Scientist: The target is the CUB domain of the inactive serine protease PAMR1 from Xenopus tropicalis: CGEVIQAARGEIMLESYPFNARCEWSIQVAPGYTVELRFGMLSLEFDYMCQYDYLEVRDGDNVDAKILKRFCGNQRPLSLRSTGNSLHLLFQSDGSKNFDGFYVTFEEV

The starting design is an antibody Fv: VH: QVQLVQSGAEVKKPGASVKVSCKASGYTFTDHHFHWVRQAPGQGLEWMGYIDQRRGKIKYNEKFRGKATMTSDTSASTAYMELSSLRSDDTAVYYCARIQNSEQNTHYWGQGTTVTVSS VL: DIVMTQSPSTLSASVGDRVTITCKASQDVQLNLAWYQQKPGKAPKLLISDADDLQSGVPSRFSGSGSGTEFTLTISSLQPDDFATYFCQQLGTEVPTFGQGTKLEIK

This is the structural model for those sequences.
């Protein structure tokens, strides 16, 4: 699971996710544009610090980029926007709960 | 509709203990954590700890370790906080709260339980 | 533990004034900052989450800004209902600490 995506827009969906998963996406849009990430759905195990099942979004194209936000729980988040032309998404699960996953869209802006 | 309803006011003597309850309704009890916050008369808010009742994890503010004991009863949808060896400076209003990090949702607070410790 | 320092501790203002309350964190908490309003005898009411996200039902005269270690709460045109005590709380660690509070009083 996970991929490098070079496109002006697209979507990422993960449903019925495996236990102990680690999935990474790198989104790259055209130079001079930013990336807006919108949530269609989020359904992960809630934790106050999101330390078990989470979707982590970073402002850049890799795991060393600055964290924008880490998400868990079952309420749809507000959109996020990068400062440059890339976003990095990391999904991690510990596998102790059965939840629906997530659905996001992105668009260059 | 989410509600947190706390037990009533308590008057205790020094050395006694008190158990404050917080009954949750309007959501699945184990889907969220419970935080406890105290407010002494005329003072600010002080975080005491939280309980993750699904995983059995409890995080205490070190100031209250040994003073407060947090538990829950899933079948009653109720969280508890017991204060032991009460002293006059334990006089405060104690709140339970459902606090969420980084979401567009509301935090929910109980109405508060006044505990008065007087000789 | 992260220390949250609010300023001023007490603020006197008149209806219609623009007021600003500042909250400083001893360590970087990113955007994990909430603002509360509390009136005497009542539980705190959440106004703003994630530094700048206005909660449903909160008047648009309230706004928040900041990231990292410095945050502000602004009331653009003070109304009589706004005289209360305001608290910030960082939510970026497992020990979510409060600021000491700012009492907003009628001048």

How does it sit?

Colleague: All structures and binding changes here are computed predictions, not measurements. H: and L: mark the binder's heavy and light chains, each numbered sequentially, while target residues have no prefix.

Target Y48 lies against H:H33, H:H35, H:N101, L:L91 and L:P96. H:R55 forms salt bridges with E45 and D94, and L:D50 forms one with K69. Like charges meet where H:D52 approaches D47 and H:R54 approaches K97.

Scientist: What do H:H33→S in CDR-H1 and H:N105→F in CDR-H3 do?

Colleague: Predicted affinity is about the same, so the start remains the running best. Serine gives up most of histidine's packing against F46, D47 and Y48, while phenylalanine touches Q75 without asparagine's hydrogen bond. New packing by H:H32 and H:Y50 may compensate.

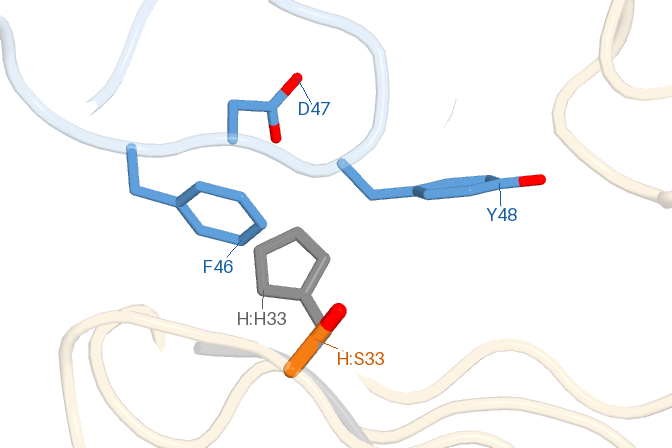
H:H33→S beside F46, D47 and Y48, with the old side chain gray, the new orange and target residues blue. Only one of the repeated predictions is pictured each time, with dashes for its possible hydrogen bonds; the discussion ignores those that don't recur across predictions.

Scientist: How about H:S102→A in CDR-H3 with L:P96→L in CDR-L3?

Colleague: The calculation disfavors this mutant. The serine has no stable contact and the proline rests against Y48, but their replacements cannot be placed reliably, leaving the cause uncertain.

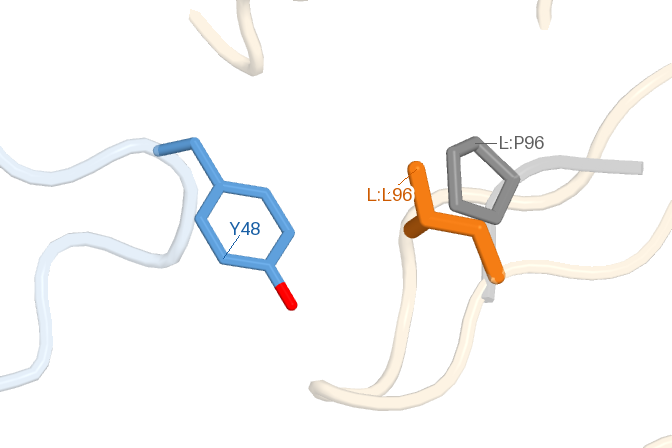
L:P96→L beside target Y48.

Scientist: And H:N105→F alone?

Colleague: It is expected to leave affinity essentially unchanged and is not kept. Packing against Q75 survives without the hydrogen bond, suggesting that bond is dispensable.

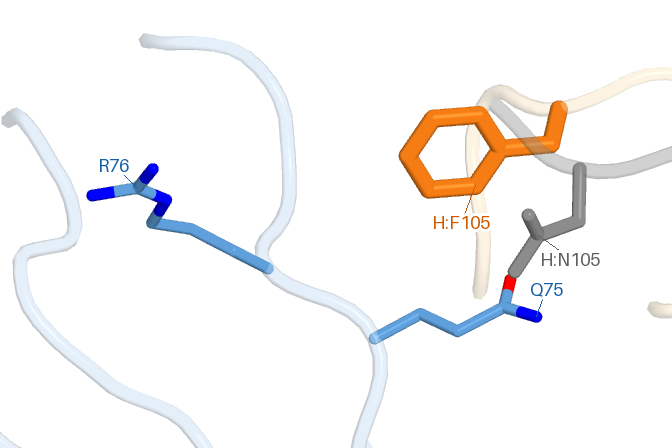
H:N105→F near target Q75 and R76.

Scientist: What about H:H32→P in CDR-H1 with H:R55→Y in CDR-H2?

Colleague: Predicted affinity is lower, and no dependable pose emerges. The histidine only grazes F46, but the arginine pairs with E45 and D94, touches Y52 and hydrogen-bonds to S96. Losing its charge could hurt, as could proline's backbone constraint.

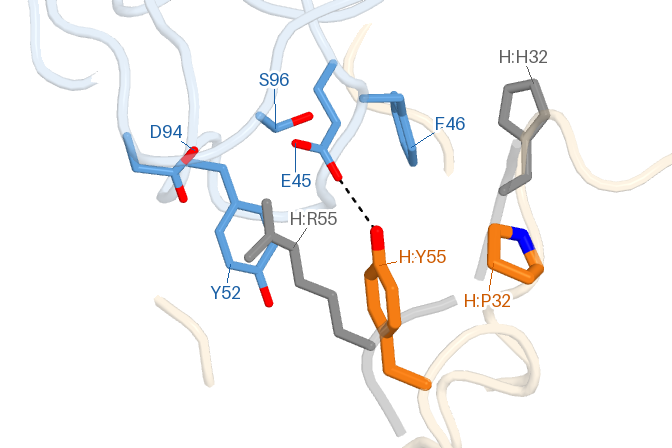
H:R55→Y and H:H32→P with target E45, F46, Y52 and D94.

Scientist: And L:L31→I with L:N32→Y in CDR-L1?

Colleague: Predicted affinity is higher, making this the running best. Isoleucine meets I67, where leucine has no lasting contact, and tyrosine brushes I67 and R70 in place of asparagine's faint touch on K69. H:N101 also gains a backbone hydrogen bond with Y48. Added hydrophobic contact may help, though neither swap is isolated.

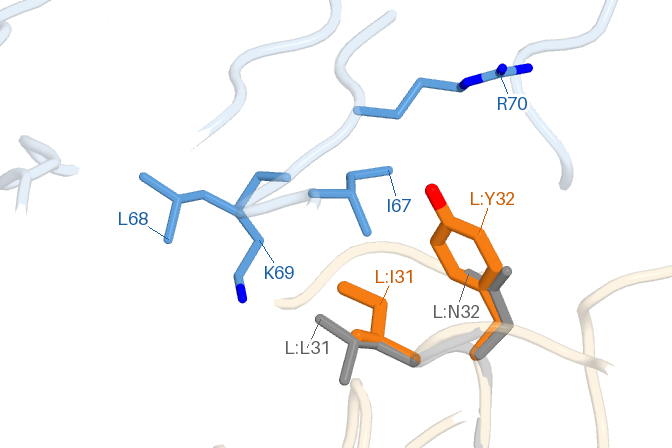
L:L31→I and L:N32→Y near target I67, K69 and R70, with the old binder overlaid on the new pose.

Scientist: What happens with H:D52→W in CDR-H2 plus L:P96→L?

Colleague: The pair is expected to reduce affinity sharply. It removes the like charge near D47, but adds a bulky ring and replaces the proline against Y48. Without a trustworthy structure, crowding is only a guess.

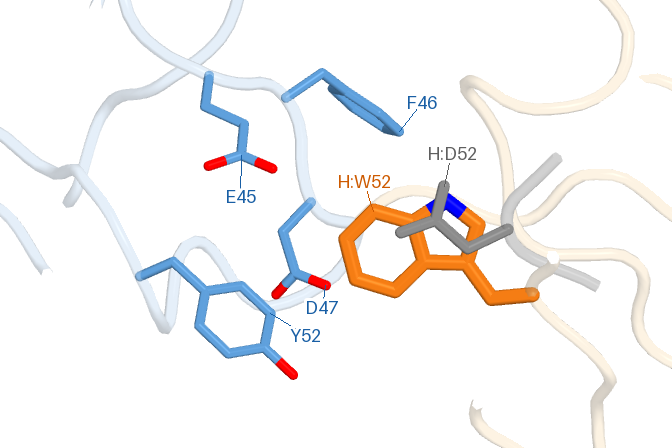
H:D52→W near target E45, F46, D47 and Y52.

Scientist: How do L:T93→M and L:E94→I in CDR-L3 fare?

Colleague: They are strongly disfavored by the calculation. Both original residues make backbone hydrogen bonds to Y48, and the glutamate also touches M49 and bonds to Q51. The mutant's placement is unresolved, but hydrophobic replacements may unsettle this polar network.

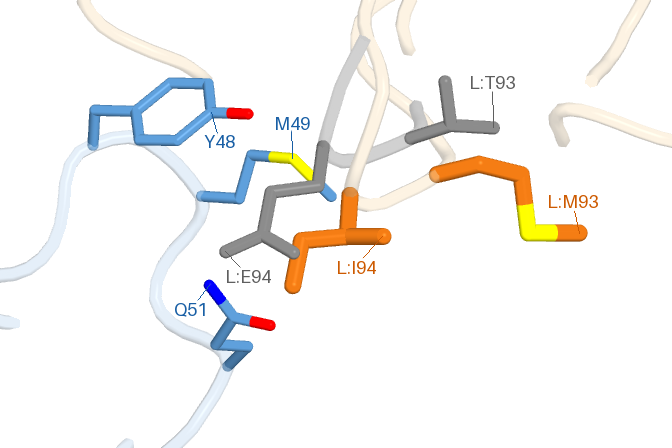
L:E94→I and L:T93→M beside target Y48, M49 and Q51.

Scientist: What about L:I31→P with L:Y32→F?

Colleague: The calculation favors them, and both join the running best. Proline keeps the I67 contact, while phenylalanine settles against R70, which tyrosine only skims. Neighboring L:Q30 now touches K66 and hydrogen-bonds to the I67 backbone. A stiffer loop and a ring without a hydroxyl may seat better here.

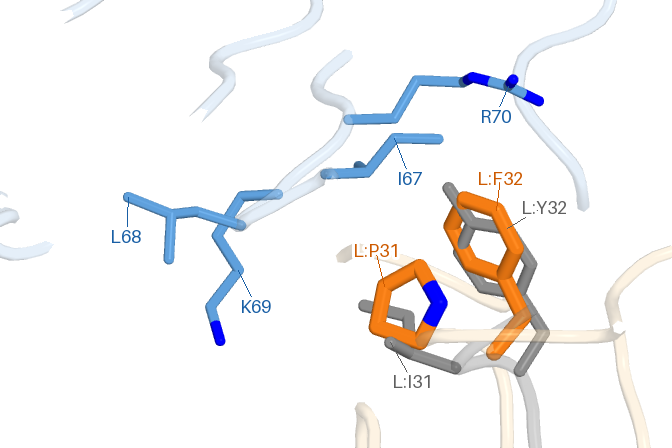
L:I31→P and L:Y32→F along target I67 through R70.

Scientist: And H:E103→W with H:Q104→Y in CDR-H3?

Colleague: Predicted affinity hardly moves, so neither is kept. Tryptophan reaches K69 and L78, whereas glutamate has no steady partner. Tyrosine trades glutamine's glancing contacts for a hydrogen bond to the C72 backbone. The added contacts do not explain the flat result.

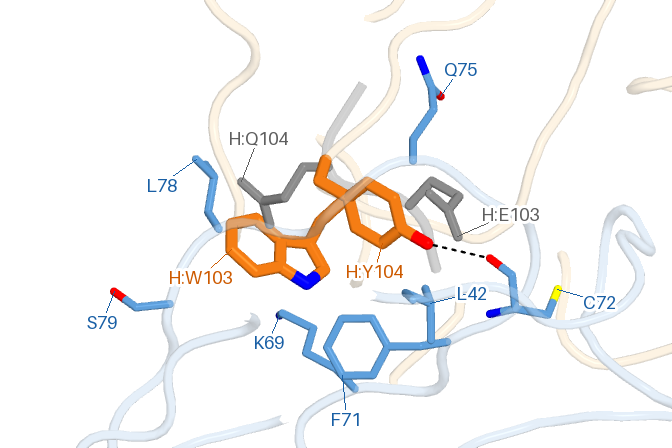
H:E103→W and H:Q104→Y near target K69, C72 and L78, with the old binder overlaid on the new pose.

Scientist: In the same loop, what do H:I99→V and H:N101→P do?

Colleague: Predicted affinity is much lower. Valine loses only a faint F46 contact. Proline lies against Y48 but forfeits asparagine's hydrogen bonds to the Y48 and M49 backbones, and L:T93 loses its bond to Y48. Proline's rigidity and missing backbone NH are plausible causes, though the swaps come together.

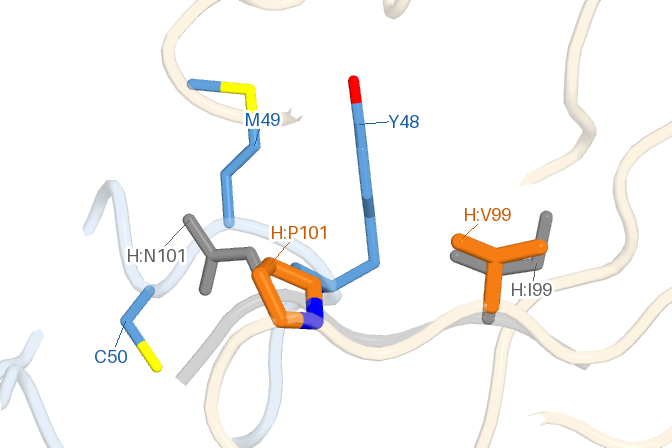
H:N101→P and H:I99→V beside target Y48, M49 and C50.

Scientist: How about L:P31→Y with L:P96→L?

Colleague: This mutant is heavily disfavored by the calculation. The prolines contact I67 and Y48, respectively, and their replacements have no reliable pose. Every mutant carrying L:P96→L fares worse, which casts suspicion on that swap without isolating it.

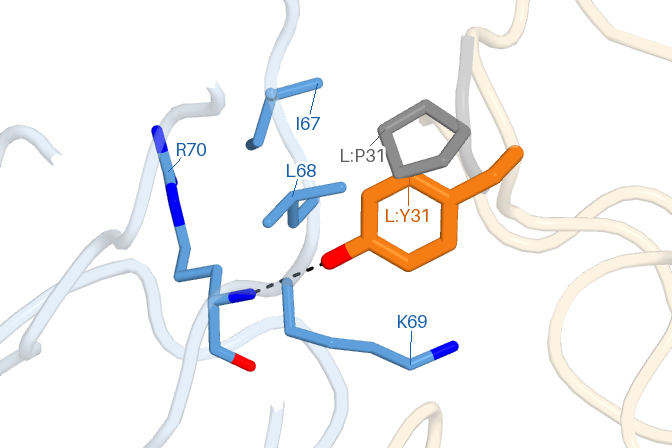
L:P31→Y along target I67 through R70.

Scientist: And H:K57→E in CDR-H2 with H:N101→Y?

Colleague: They are expected to reduce affinity. Glutamate hydrogen-bonds to Y52, as lysine does. Tyrosine spreads over Y48, M49, C50 and R70 and keeps the M49 bond, but loses the backbone pairing with Y48. That loss, or extra negative charge facing an acidic loop, may outweigh the packing.

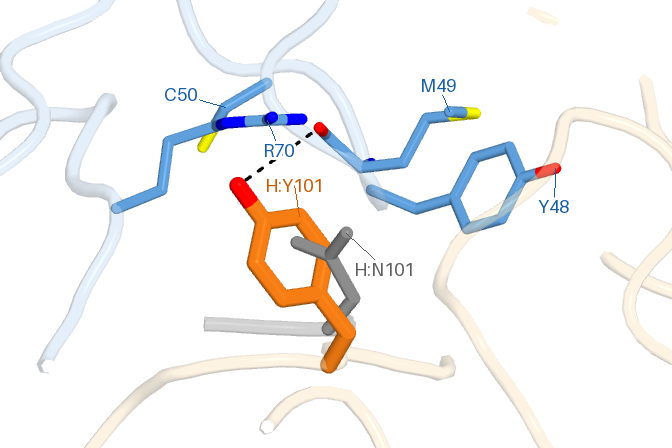
H:N101→Y among target Y48, M49, C50 and R70.

Scientist: What comes of H:H32→R with H:S102→F?

Colleague: Predicted affinity is lower. Arginine preserves the F46 contact. Phenylalanine exchanges serine's hydrogen bond to the R70 backbone for packing against Y48, M49, C50 and R70, while H:N101 loses its packing against M49 and L:Q30 against K66. The ring may displace its neighbors.

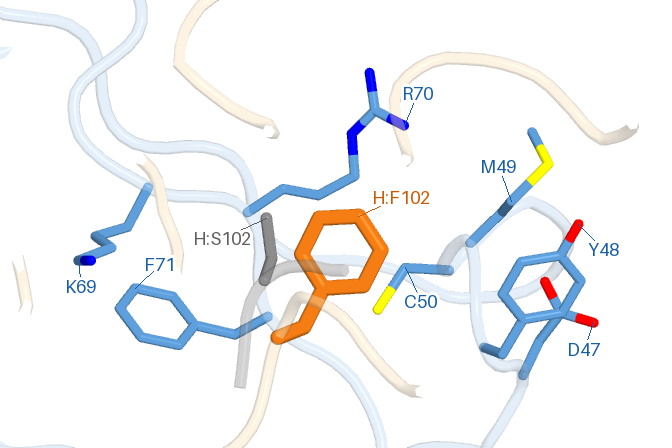
H:S102→F among target Y48, M49, C50 and R70.

Scientist: And H:N105→D with L:P31→L?

Colleague: The calculation disfavors the pair. Aspartate grazes Q75 as asparagine does, and leucine still meets I67, but L:Q30 loses its hold on K66 and I67. That fits a loop-shaping role for proline, although the new charge may also matter.

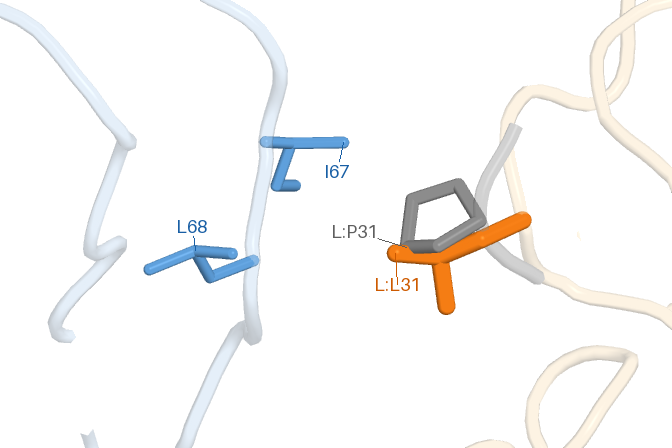
L:P31→L beside target I67 and L68.

Scientist: What does H:D31→Y in CDR-H1 do?

Colleague: It is expected to reduce affinity. Both side chains merely brush F46, and tyrosine adds a light touch on N74, so the contacts offer no clear reason.

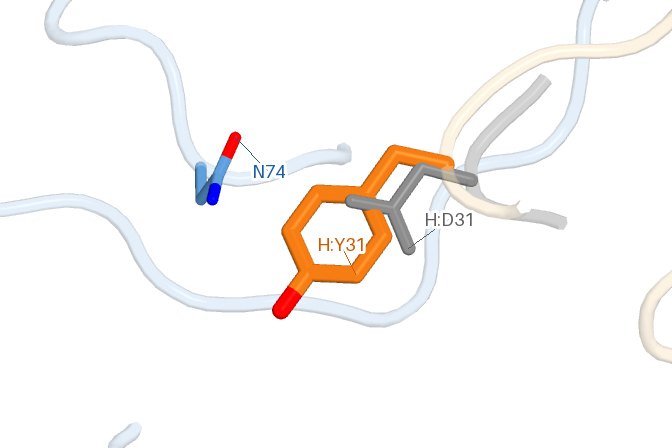
H:D31→Y near target N74.

Scientist: How about H:R55→V?

Colleague: Predicted affinity is far lower. Valine keeps none of arginine's contacts with E45, D94, Y52 or S96. This lone swap suggests the acidic patch needs a long, positively charged partner.

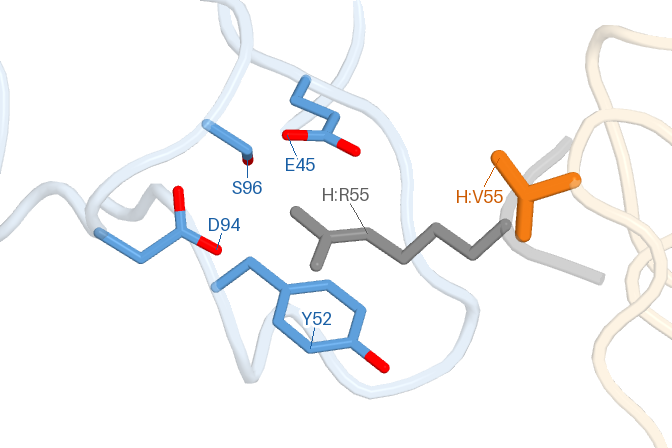
H:R55→V with target E45, Y52, D94 and S96.

Scientist: And L:F32→Y?

Colleague: The calculation strongly disfavors it. Packing against R70 gives way to a hydrogen bond with its backbone, while H:Y50 loses its Y48 packing, H:N101 its backbone bond with Y48, and H:K57 its bond to Y52. Although tyrosine belongs to an earlier favored pair, here accommodating its hydroxyl seems to shift the wider interface.

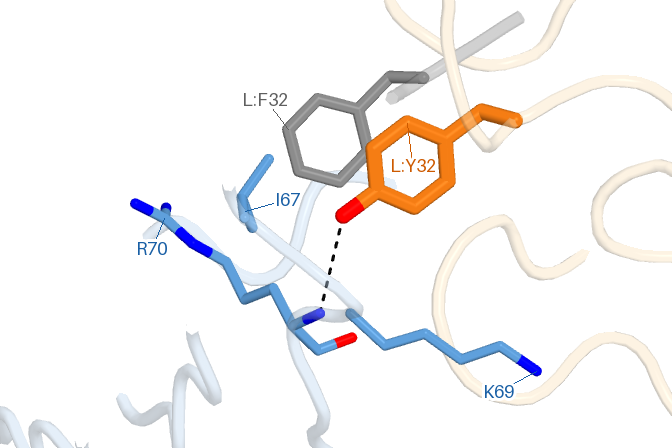
L:F32→Y beside target I67, K69 and R70.

Scientist: What about H:E103→M?

Colleague: It is expected to enhance affinity and joins the running best. Where glutamate makes no stable contact, methionine nestles against F71, Q75 and P77, and H:S102 gains packing against K69 and F71. A flexible hydrophobic chain seems to suit this patch, whereas tryptophan in the earlier pair lands elsewhere.

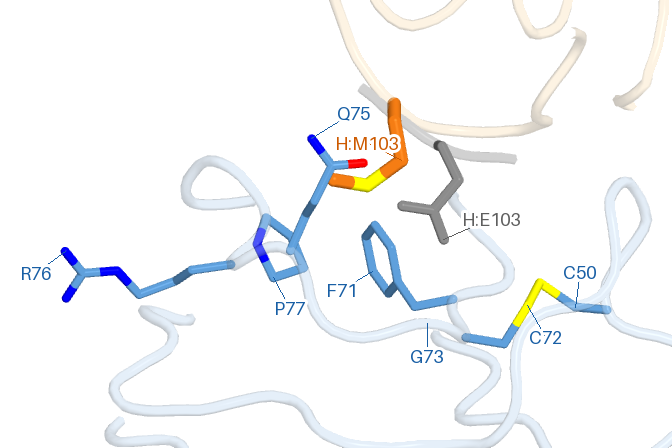
H:E103→M beside target F71, Q75 and P77.

Scientist: Which design is best overall?

Colleague: The one carrying L:L31→P, L:N32→F and H:E103→M: VH: QVQLVQSGAEVKKPGASVKVSCKASGYTFTDHHFHWVRQAPGQGLEWMGYIDQRRGKIKYNEKFRGKATMTSDTSASTAYMELSSLRSDDTAVYYCARIQNSMQNTHYWGQGTTVTVSS VL: DIVMTQSPSTLSASVGDRVTITCKASQDVQPFLAWYQQKPGKAPKLLISDADDLQSGVPSRFSGSGSGTEFTLTISSLQPDDFATYFCQQLGTEVPTFGQGTKLEIK

Its predicted affinity is much higher than the start's, with moderate confidence in the modelled interface.

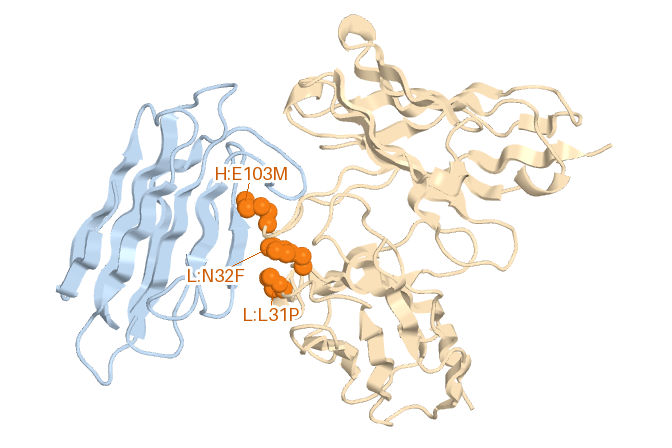
The final complex, with the target pale blue, the binder pale orange and side chains differing from the start as orange spheres.

Scientist: So what does this target want from a binder?

Colleague: The predictions favor surrounding Y48 with the rings of H:H35, H:Y50 and L:P96, backed by backbone hydrogen bonds from H:N101, L:T93 and L:E94. They favor arginine at H:55 facing E45, methionine at H:103 against F71 and P77, and phenylalanine at L:32 against R70. Proline at L:31 and a small polar residue at H:102 also look useful, though that evidence comes from paired swaps.

They argue against shortening and neutralizing H:R55, adding a hydroxyl to L:F32, placing tyrosine at H:31 and, less certainly, placing leucine at L:96. Bulky rings that gain packing at the expense of hydrogen bonds to the target backbone also appear best avoided.